Researcher: The target is the ribonuclease P protein component from Cyanobacteriota: MGLPSRHRLKRRWDFQSVYQQGIRRSSLNLIIRALPRTDNSSDSSIDTKIGISISRKVSKKAVVRNRIKRQIRSAFRDLLPKVSSGWLIVVIVKPSAQECNYEHFLRELEQLFIKAEIIHGH

The starting nanobody, numbered sequentially along its chain, is: DVQLVESGGGVVQPGGSLRLSCVASGYTGSFPSQGWYRQAPGKEREKVAHIFVGGRKLYADSAKGRFTISRDESKNTVYLQMNSLRPEDTAAYYCRAEEFGDGVYYWGQGTLVTVSS

This is the structural model for those sequences.
């Protein structure tokens, strides 16, 4: 079972908002941009959503880009119990990520989320 | 050189209100994020509220419904309106600003809030 739809960023407007207004953290193979979805002053929880941006500069082969997307979604799913609610996140894949496997993506995403204070860093 | 100066702390009774201010100097433009943290004696520093460029806000569960973060760009000032204060809100409150959105932070010196009868 892949990443549930409620955790997938789909709307172009949401991608644009994250790019324009979000904070940014970088690692060796990934960049994240992150933005709160809405004010949460009275809400107890709103699902965090992730989108993946991967250009043809990473690979011209769709099968490679789709593998990377699957691995990143799986890593995010496994981090979900630690991830704060209420975020819009875009993961931007660097060309160097062609060399990465699931464990690389899991480790880097966790580090990036800690740096962004989306995961508690203790 | 960026400097953040907090003010507005003090002693209040339970149920009272305070408004904290954080004035930034030495920086032109908008910080990607600004916010408030607090640290009670013997406890770890914890997030309270953040405001992002574009005006979106994020609150800790302990602050939701009682605290409001806001920003006046013309005065380079971020506010924390704290209502319905409780003894467990007693802490030093610190303003934080993120430069360039890459995890480089500036911190204020802190302002003390004491809630006691």

Modeller: All structures here, and all gains or losses in binding, are computed rather than measured.

Researcher: The binder's Ser33 grazes target Ile23, and its Phe52 rests against target Ile23, Leu35, Pro36 and Trp87. Would Ser33Phe/Phe52Tyr hold the target more firmly?

Modeller: No, much less firmly, by prediction. No reliable bound arrangement emerges, so contacts cannot explain the loss. The added bulk may crowd target Ile23.

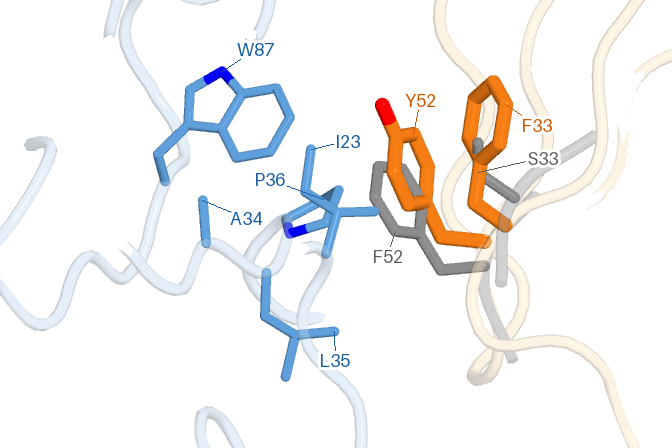
Ser33Phe/Phe52Tyr near target Ile23, Leu35, Pro36 and Trp87, with old side chains gray, new ones orange and target residues blue. In every panel, a dashed line is a polar contact in that particular model; some don't hold up in repeat predictions, and the text doesn't count them.

Researcher: Binder Arg56 lies against target Leu35 and Pro36 and hydrogen-bonds to the backbone of Pro36 and Arg37, while binder Tyr105 hydrogen-bonds to target Arg25. Is Arg56Tyr/Tyr105Met an improvement or a regression?

Modeller: A large predicted regression, with no dependable placement of the binder. Removing two hydrogen-bonding side chains may be responsible.

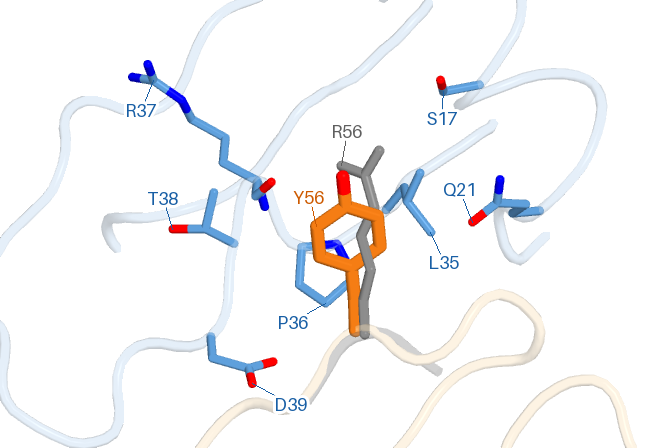
Arg56Tyr, laid onto the starting pose, near target Leu35, Pro36 and Arg37.

Researcher: Ser33Tyr/Tyr105Trp alters the light touch on target Ile23 and the hydrogen bond to target Arg25. How does it compare with the starting design?

Modeller: Its predicted affinity falls short. Binder Tyr33 settles against target Ile23, but Trp105, lacking the hydroxyl, finds no steady partner. Binder Gly101 loses its backbone bonds to target Arg24 and Arg25, and binder Arg96 trades a salt bridge with target Glu117 for a place near the like-charged Arg25. These polar losses probably outweigh the packing.

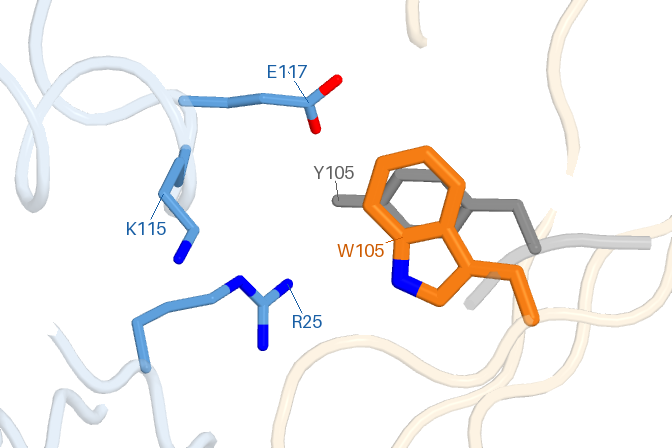
Tyr105Trp near target Arg25, Lys115 and Glu117.

Researcher: Binder Phe52 covers the hydrophobic patch around target Ile23 and Trp87, and binder Tyr59 touches target Asn40. Is Phe52Arg/Tyr59His predicted to be an improvement?

Modeller: No, a long step backward, without a trustworthy model of the complex. A charged arginine plausibly suits that greasy patch poorly, though His59 may contribute.

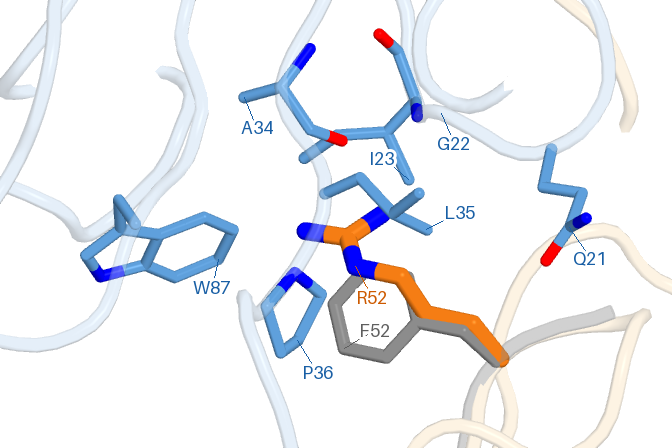
Phe52Arg, laid onto the starting pose, near target Ile23, Pro36 and Trp87.

Researcher: Binder Glu98 forms a salt bridge with target Arg25. Would Phe52Tyr/Glu98Ala, which also changes the ring on that patch, grip more firmly?

Modeller: No, the predicted grip is far weaker, and the binder's position is uncertain. Alanine cannot keep the salt bridge, and the tyrosine hydroxyl may be costly to bury.

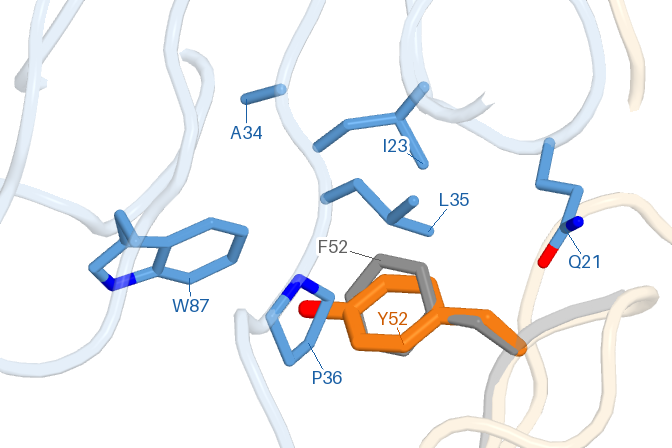
Phe52Tyr, laid onto the starting pose, near target Ile23, Leu35 and Trp87.

Researcher: Binder Ser33 brushes target Ile23, and the backbone of binder Gly101 bonds to target Arg24 and Arg25. Is Ser33Asp/Gly101Leu a gain or a loss?

Modeller: A heavy predicted loss, with no convincing fit. Leucine may forbid a loop shape that glycine allows, and aspartate would put charge beside a nonpolar residue.

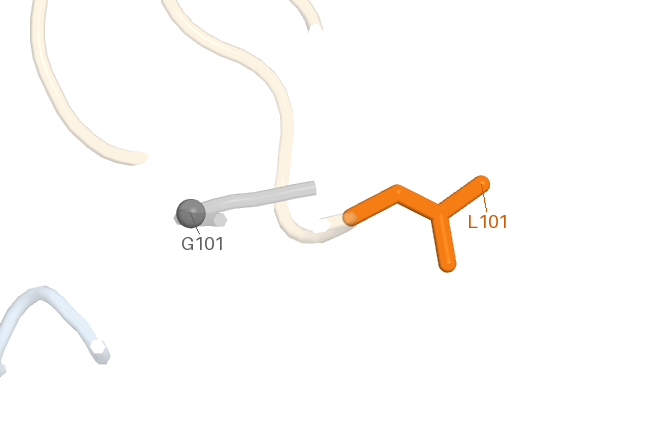
Gly101Leu, laid onto the starting pose, with no target residue close enough to draw.

Researcher: Binder Gly54 just reaches target Gln21, and binder Tyr105 bonds to target Arg25. How does Gly54Asn/Tyr105Leu compare?

Modeller: It far outperforms the start in predicted binding and becomes the current lead. Binder Asn54 contacts target Leu35 and Thr38 and hydrogen-bonds to the Pro36 backbone, while Leu105 only grazes target Arg25. The binder shifts, bringing its Pro32 against target Ile23 and its Tyr37 against target Glu117. Its Arg56 gives up target Leu35 and the Pro36 hydrogen bond, and its Arg96 loses the bridge to target Glu117 and sits near Arg25. The new amide may anchor CDR2, but neither swap is tested alone.

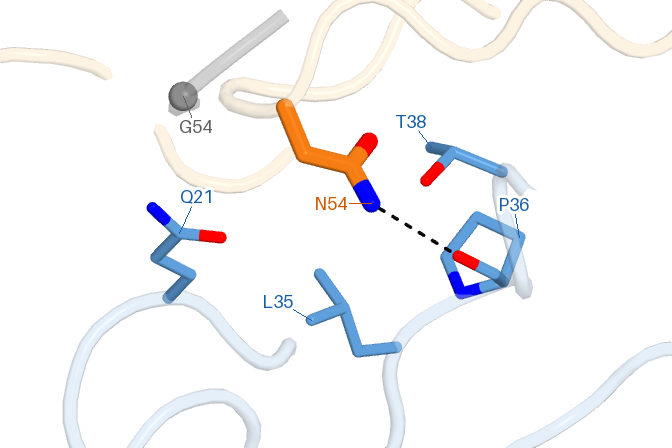
Gly54Asn near target Gln21, Leu35, Pro36 and Thr38.

Researcher: In this lead, Ser33 and Leu105 only skim target Ile23 and Arg25, respectively. Is Ser33Asp/Leu105Arg expected to improve on it?

Modeller: No, it is a major step backward, with no reliable docking. The new arginine may be repelled by target Arg25, and aspartate may again suit Ile23 poorly.

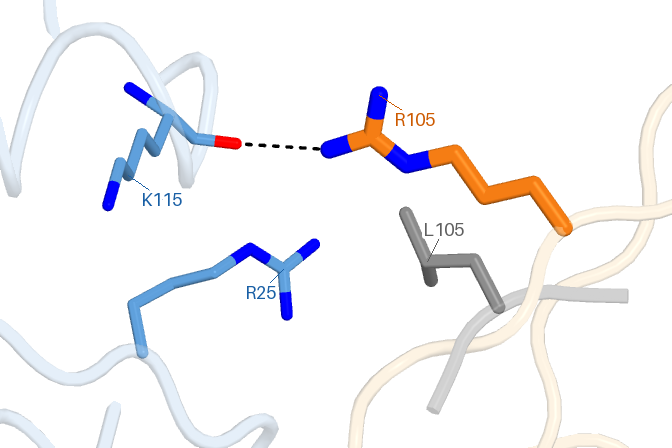
Leu105Arg near target Arg25 and Lys115.

Researcher: Binder His50 lightly touches target Glu117, and binder Phe52 now sits on target Ile23, Pro36 and Trp87. Would His50Leu/Phe52Asp hold on more firmly?

Modeller: No, far less firmly in the prediction, which leaves the complex unresolved. A small carboxylate is probably a poor substitute for a ring on that nonpolar surface.

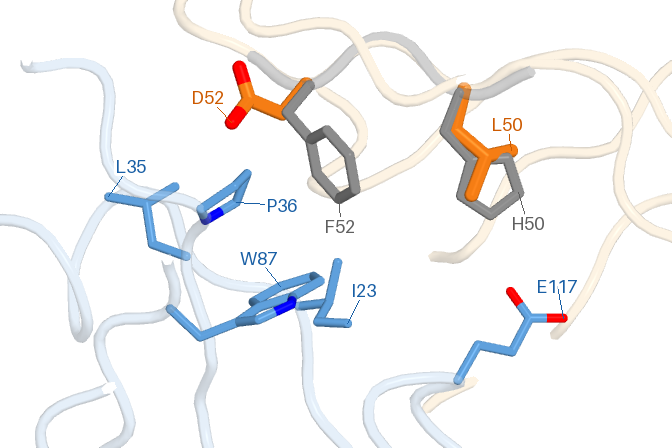
His50Leu/Phe52Asp, laid onto the lead's pose, near target Ile23, Trp87 and Glu117.

Researcher: Phe52Trp/Phe100Tyr enlarges that ring and changes binder Phe100, which touches target Gln20 and Arg33. Improvement or regression?

Modeller: A predicted regression. Trp52 keeps the same partners, and Tyr100 moves to target Gln21. Binder Lys47 and Arg96 gain salt bridges to target Glu117, and binder Asp102 gains one to target Arg24. However, binder Glu98 and Asp102 lose backbone-mediated hydrogen bonds with Arg24, which may matter more.

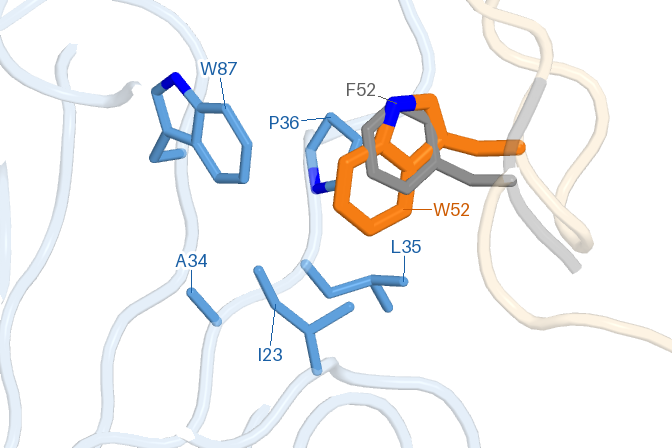
Phe52Trp near target Ile23, Pro36 and Trp87.

Researcher: Binder Leu58 leans on target Trp87, and binder Asp102 bonds through its backbone to target Arg24. How does Leu58Ile/Asp102Ser compare?

Modeller: It outperforms the current lead in predicted affinity, so both swaps are carried forward. Ile58 reaches target Pro36 as well as Trp87, Ser102 keeps the backbone bond, and binder Pro32 adds contact with target Gly22. Isoleucine's branching may fit the patch better, though the serine could also contribute.

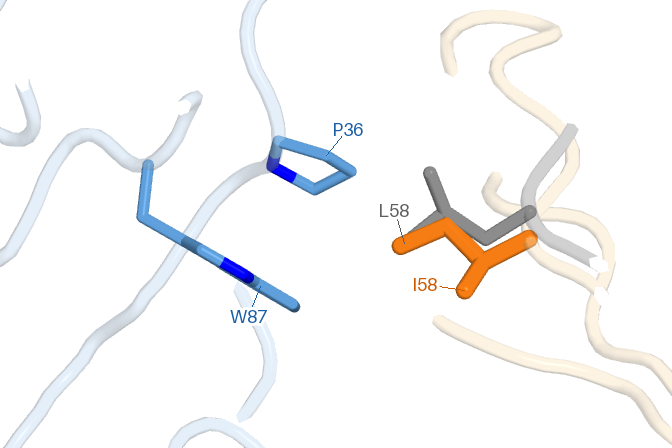
Leu58Ile near target Pro36 and Trp87.

Researcher: Binder Asn54 touches target Leu35 and bonds to the Pro36 backbone, while binder Gly103 grazes target Arg24. Is Asn54Gly/Gly103Met a predicted improvement?

Modeller: No, a large setback, with no credible bound position. That fits an anchoring role for the asparagine, but methionine could also disturb CDR3.

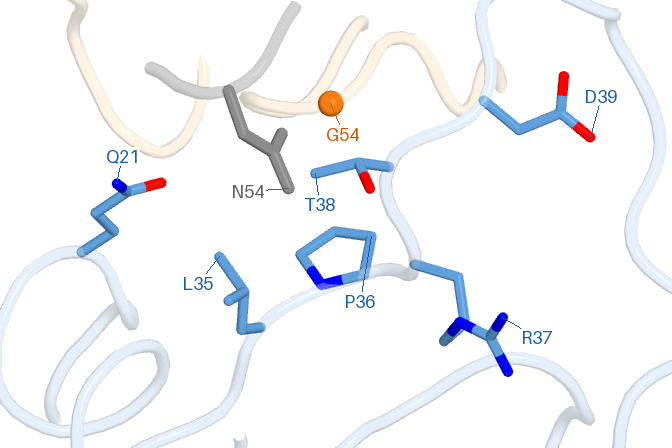
Asn54Gly near target Leu35, Pro36 and Thr38.

Researcher: Binder Arg96 sits near target Arg25, another positive charge, and binder Phe52 still covers the patch. Would Phe52Trp/Arg96Phe bind more firmly?

Modeller: No, it is expected to bind much less firmly, and it cannot be placed reliably. Two bulkier rings may cost more than removing the repulsion gains.

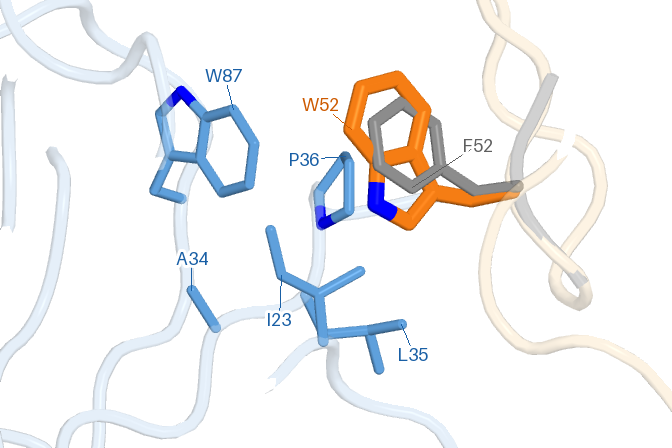
Phe52Trp near target Ile23, Leu35, Pro36 and Trp87.

Researcher: Binder Pro32 rests on target Gly22 and Ile23, and binder Arg56 on target Pro36 and Thr38. Is Pro32Gly/Arg56Thr better or worse?

Modeller: Far worse in modelled binding. Gly32 scarcely reaches target Ile23, and Thr56 keeps only target Pro36. Binder Phe100 gains target Gln21, but binder Gly101 loses its backbone bond to target Arg24. Smaller side chains and a looser CDR1 probably weaken the fit.

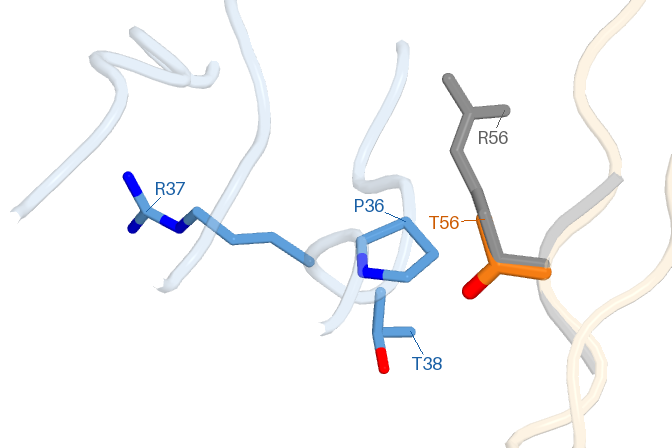
Arg56Thr near target Pro36, Arg37 and Thr38.

Researcher: Ser33Thr/Asn54Leu changes the serine beside target Ile23 and the amide bonded to target Pro36. How does it compare?

Modeller: It falls far short in predicted affinity, and its contacts are uncertain. Leucine resembles asparagine in size but cannot make that side-chain hydrogen bond, a possible cause.

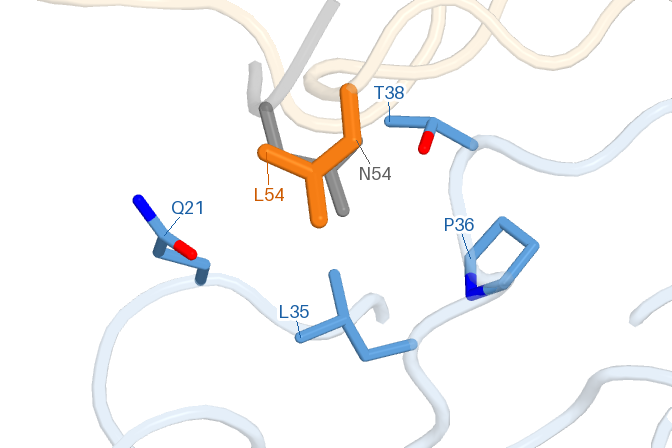
Asn54Leu near target Leu35, Pro36 and Thr38.

Researcher: With binder Pro32 on target Gly22 and Ile23, and binder Leu105 skimming target Arg25, is Pro32Val/Leu105Thr predicted to help?

Modeller: No, it is a big step backward. Val32 contacts target Gln21 and Ile23, while Thr105 has no steady partner. Target Glu117 gains a salt bridge from binder Lys47 but loses packing from binder Tyr37, and binder Gly101 loses its bond to target Arg24. The loops may be seated less well.

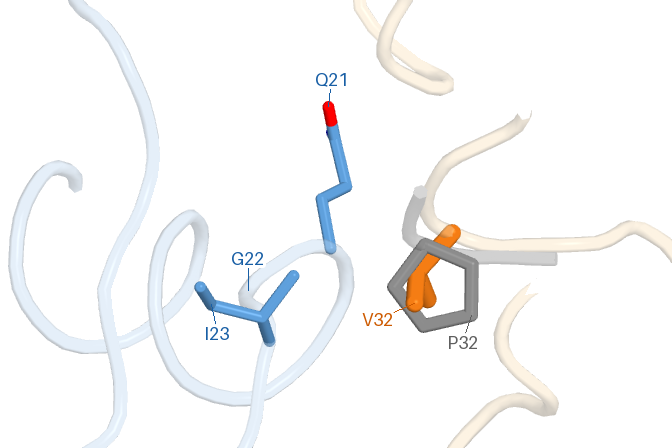
Pro32Val near target Gln21, Gly22 and Ile23.

Researcher: Binder Arg56 contacts target Pro36 and Thr38, and binder Ser102 bonds through its backbone to target Arg24. Would Arg56Tyr/Ser102Arg hold more firmly?

Modeller: No, less firmly, as computed. Both new residues keep those contacts, but binder Pro32 loses target Gly22, and binder Gly101 loses its bond to target Arg24. Extra positive charge beside that arginine may unsettle CDR3.

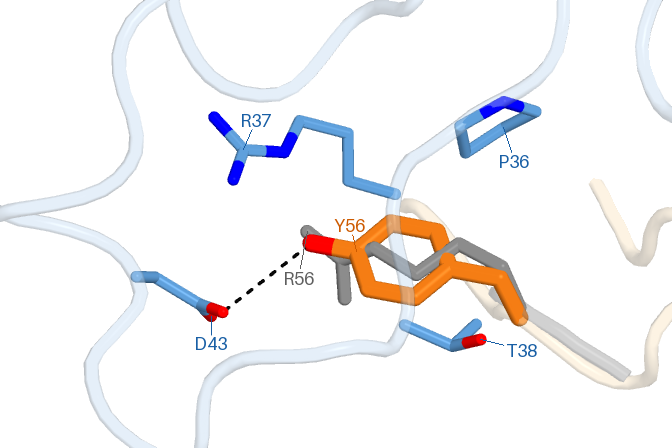
Arg56Tyr near target Pro36, Arg37 and Thr38.

Researcher: Phe52Tyr/Arg96Asn changes the ring on the patch and the charge near target Arg25. Improvement or regression?

Modeller: A predicted regression. Tyr52 still meets target Ile23, Pro36 and Trp87, and Asn96 makes no steady contact. The like-charge pairing is gone, so the contacts do not explain the decline.

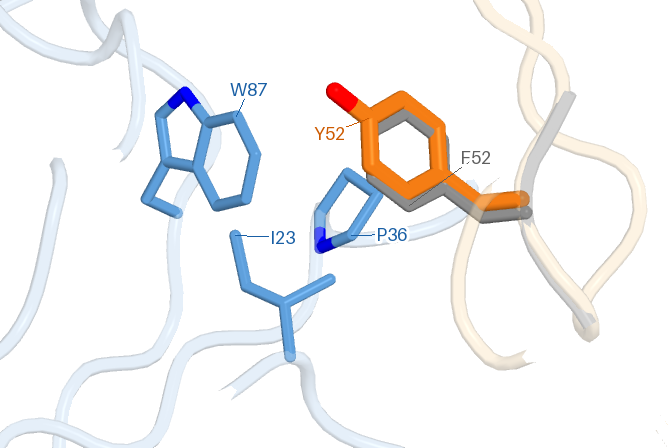
Phe52Tyr near target Ile23, Pro36 and Trp87.

Researcher: How does Phe52Ala/Arg96Pro, at those same two sites, compare with the current lead?

Modeller: Its predicted binding falls far short, with no dependable complex. Alanine would leave the patch largely uncovered, and proline may distort the base of CDR3.

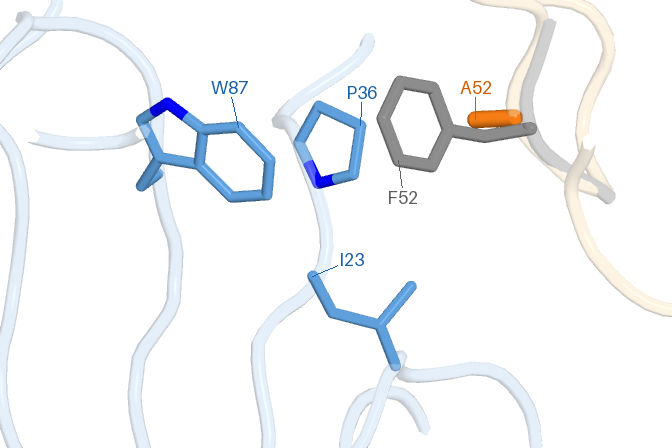
Phe52Ala, laid onto the lead's pose, near target Ile23, Pro36 and Trp87.

Researcher: Which design is best overall?

Modeller: The one carrying Gly54Asn/Leu58Ile/Asp102Ser/Tyr105Leu. It is predicted to bind far better than the start, with a confidently modelled interface: DVQLVESGGGVVQPGGSLRLSCVASGYTGSFPSQGWYRQAPGKEREKVAHIFVNGRKIYADSAKGRFTISRDESKNTVYLQMNSLRPEDTAAYYCRAEEFGSGVLYWGQGTLVTVSS

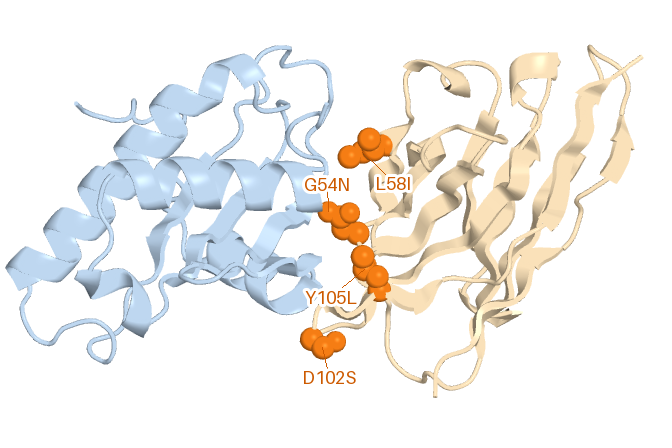
The final complex, target pale blue and binder pale orange, with side chains that differ from the start as orange spheres.

Researcher: What does this target want from a binder?

Modeller: The predictions favor nonpolar cover for target Ile23, Pro36 and Trp87, shared among binder Pro32, Phe52 and Ile58. Alongside, they favor an amide at binder position 54 to bond with the target's Pro36 backbone, and the long Arg56 reaching target Pro36 and Thr38.

In CDR3, the favored design has acidic Glu98 paired with target Arg25, and small Gly101 and Ser102 offering backbone bonds to target Arg24. Leucine serves at binder position 105 despite little contact. Binder Tyr37 hydrogen-bonds to target Glu117, while binder Val53 and Phe100 rest on target Gln21 and Gln20.

The predictions argue against replacing binder Phe52 or Pro32, enlarging binder Ser33, adding arginines near target Arg24 and Arg25, or trading the Arg24 hydrogen bonds for extra salt bridges. Every variant pairs two swaps, so these preferences for single positions remain inferences.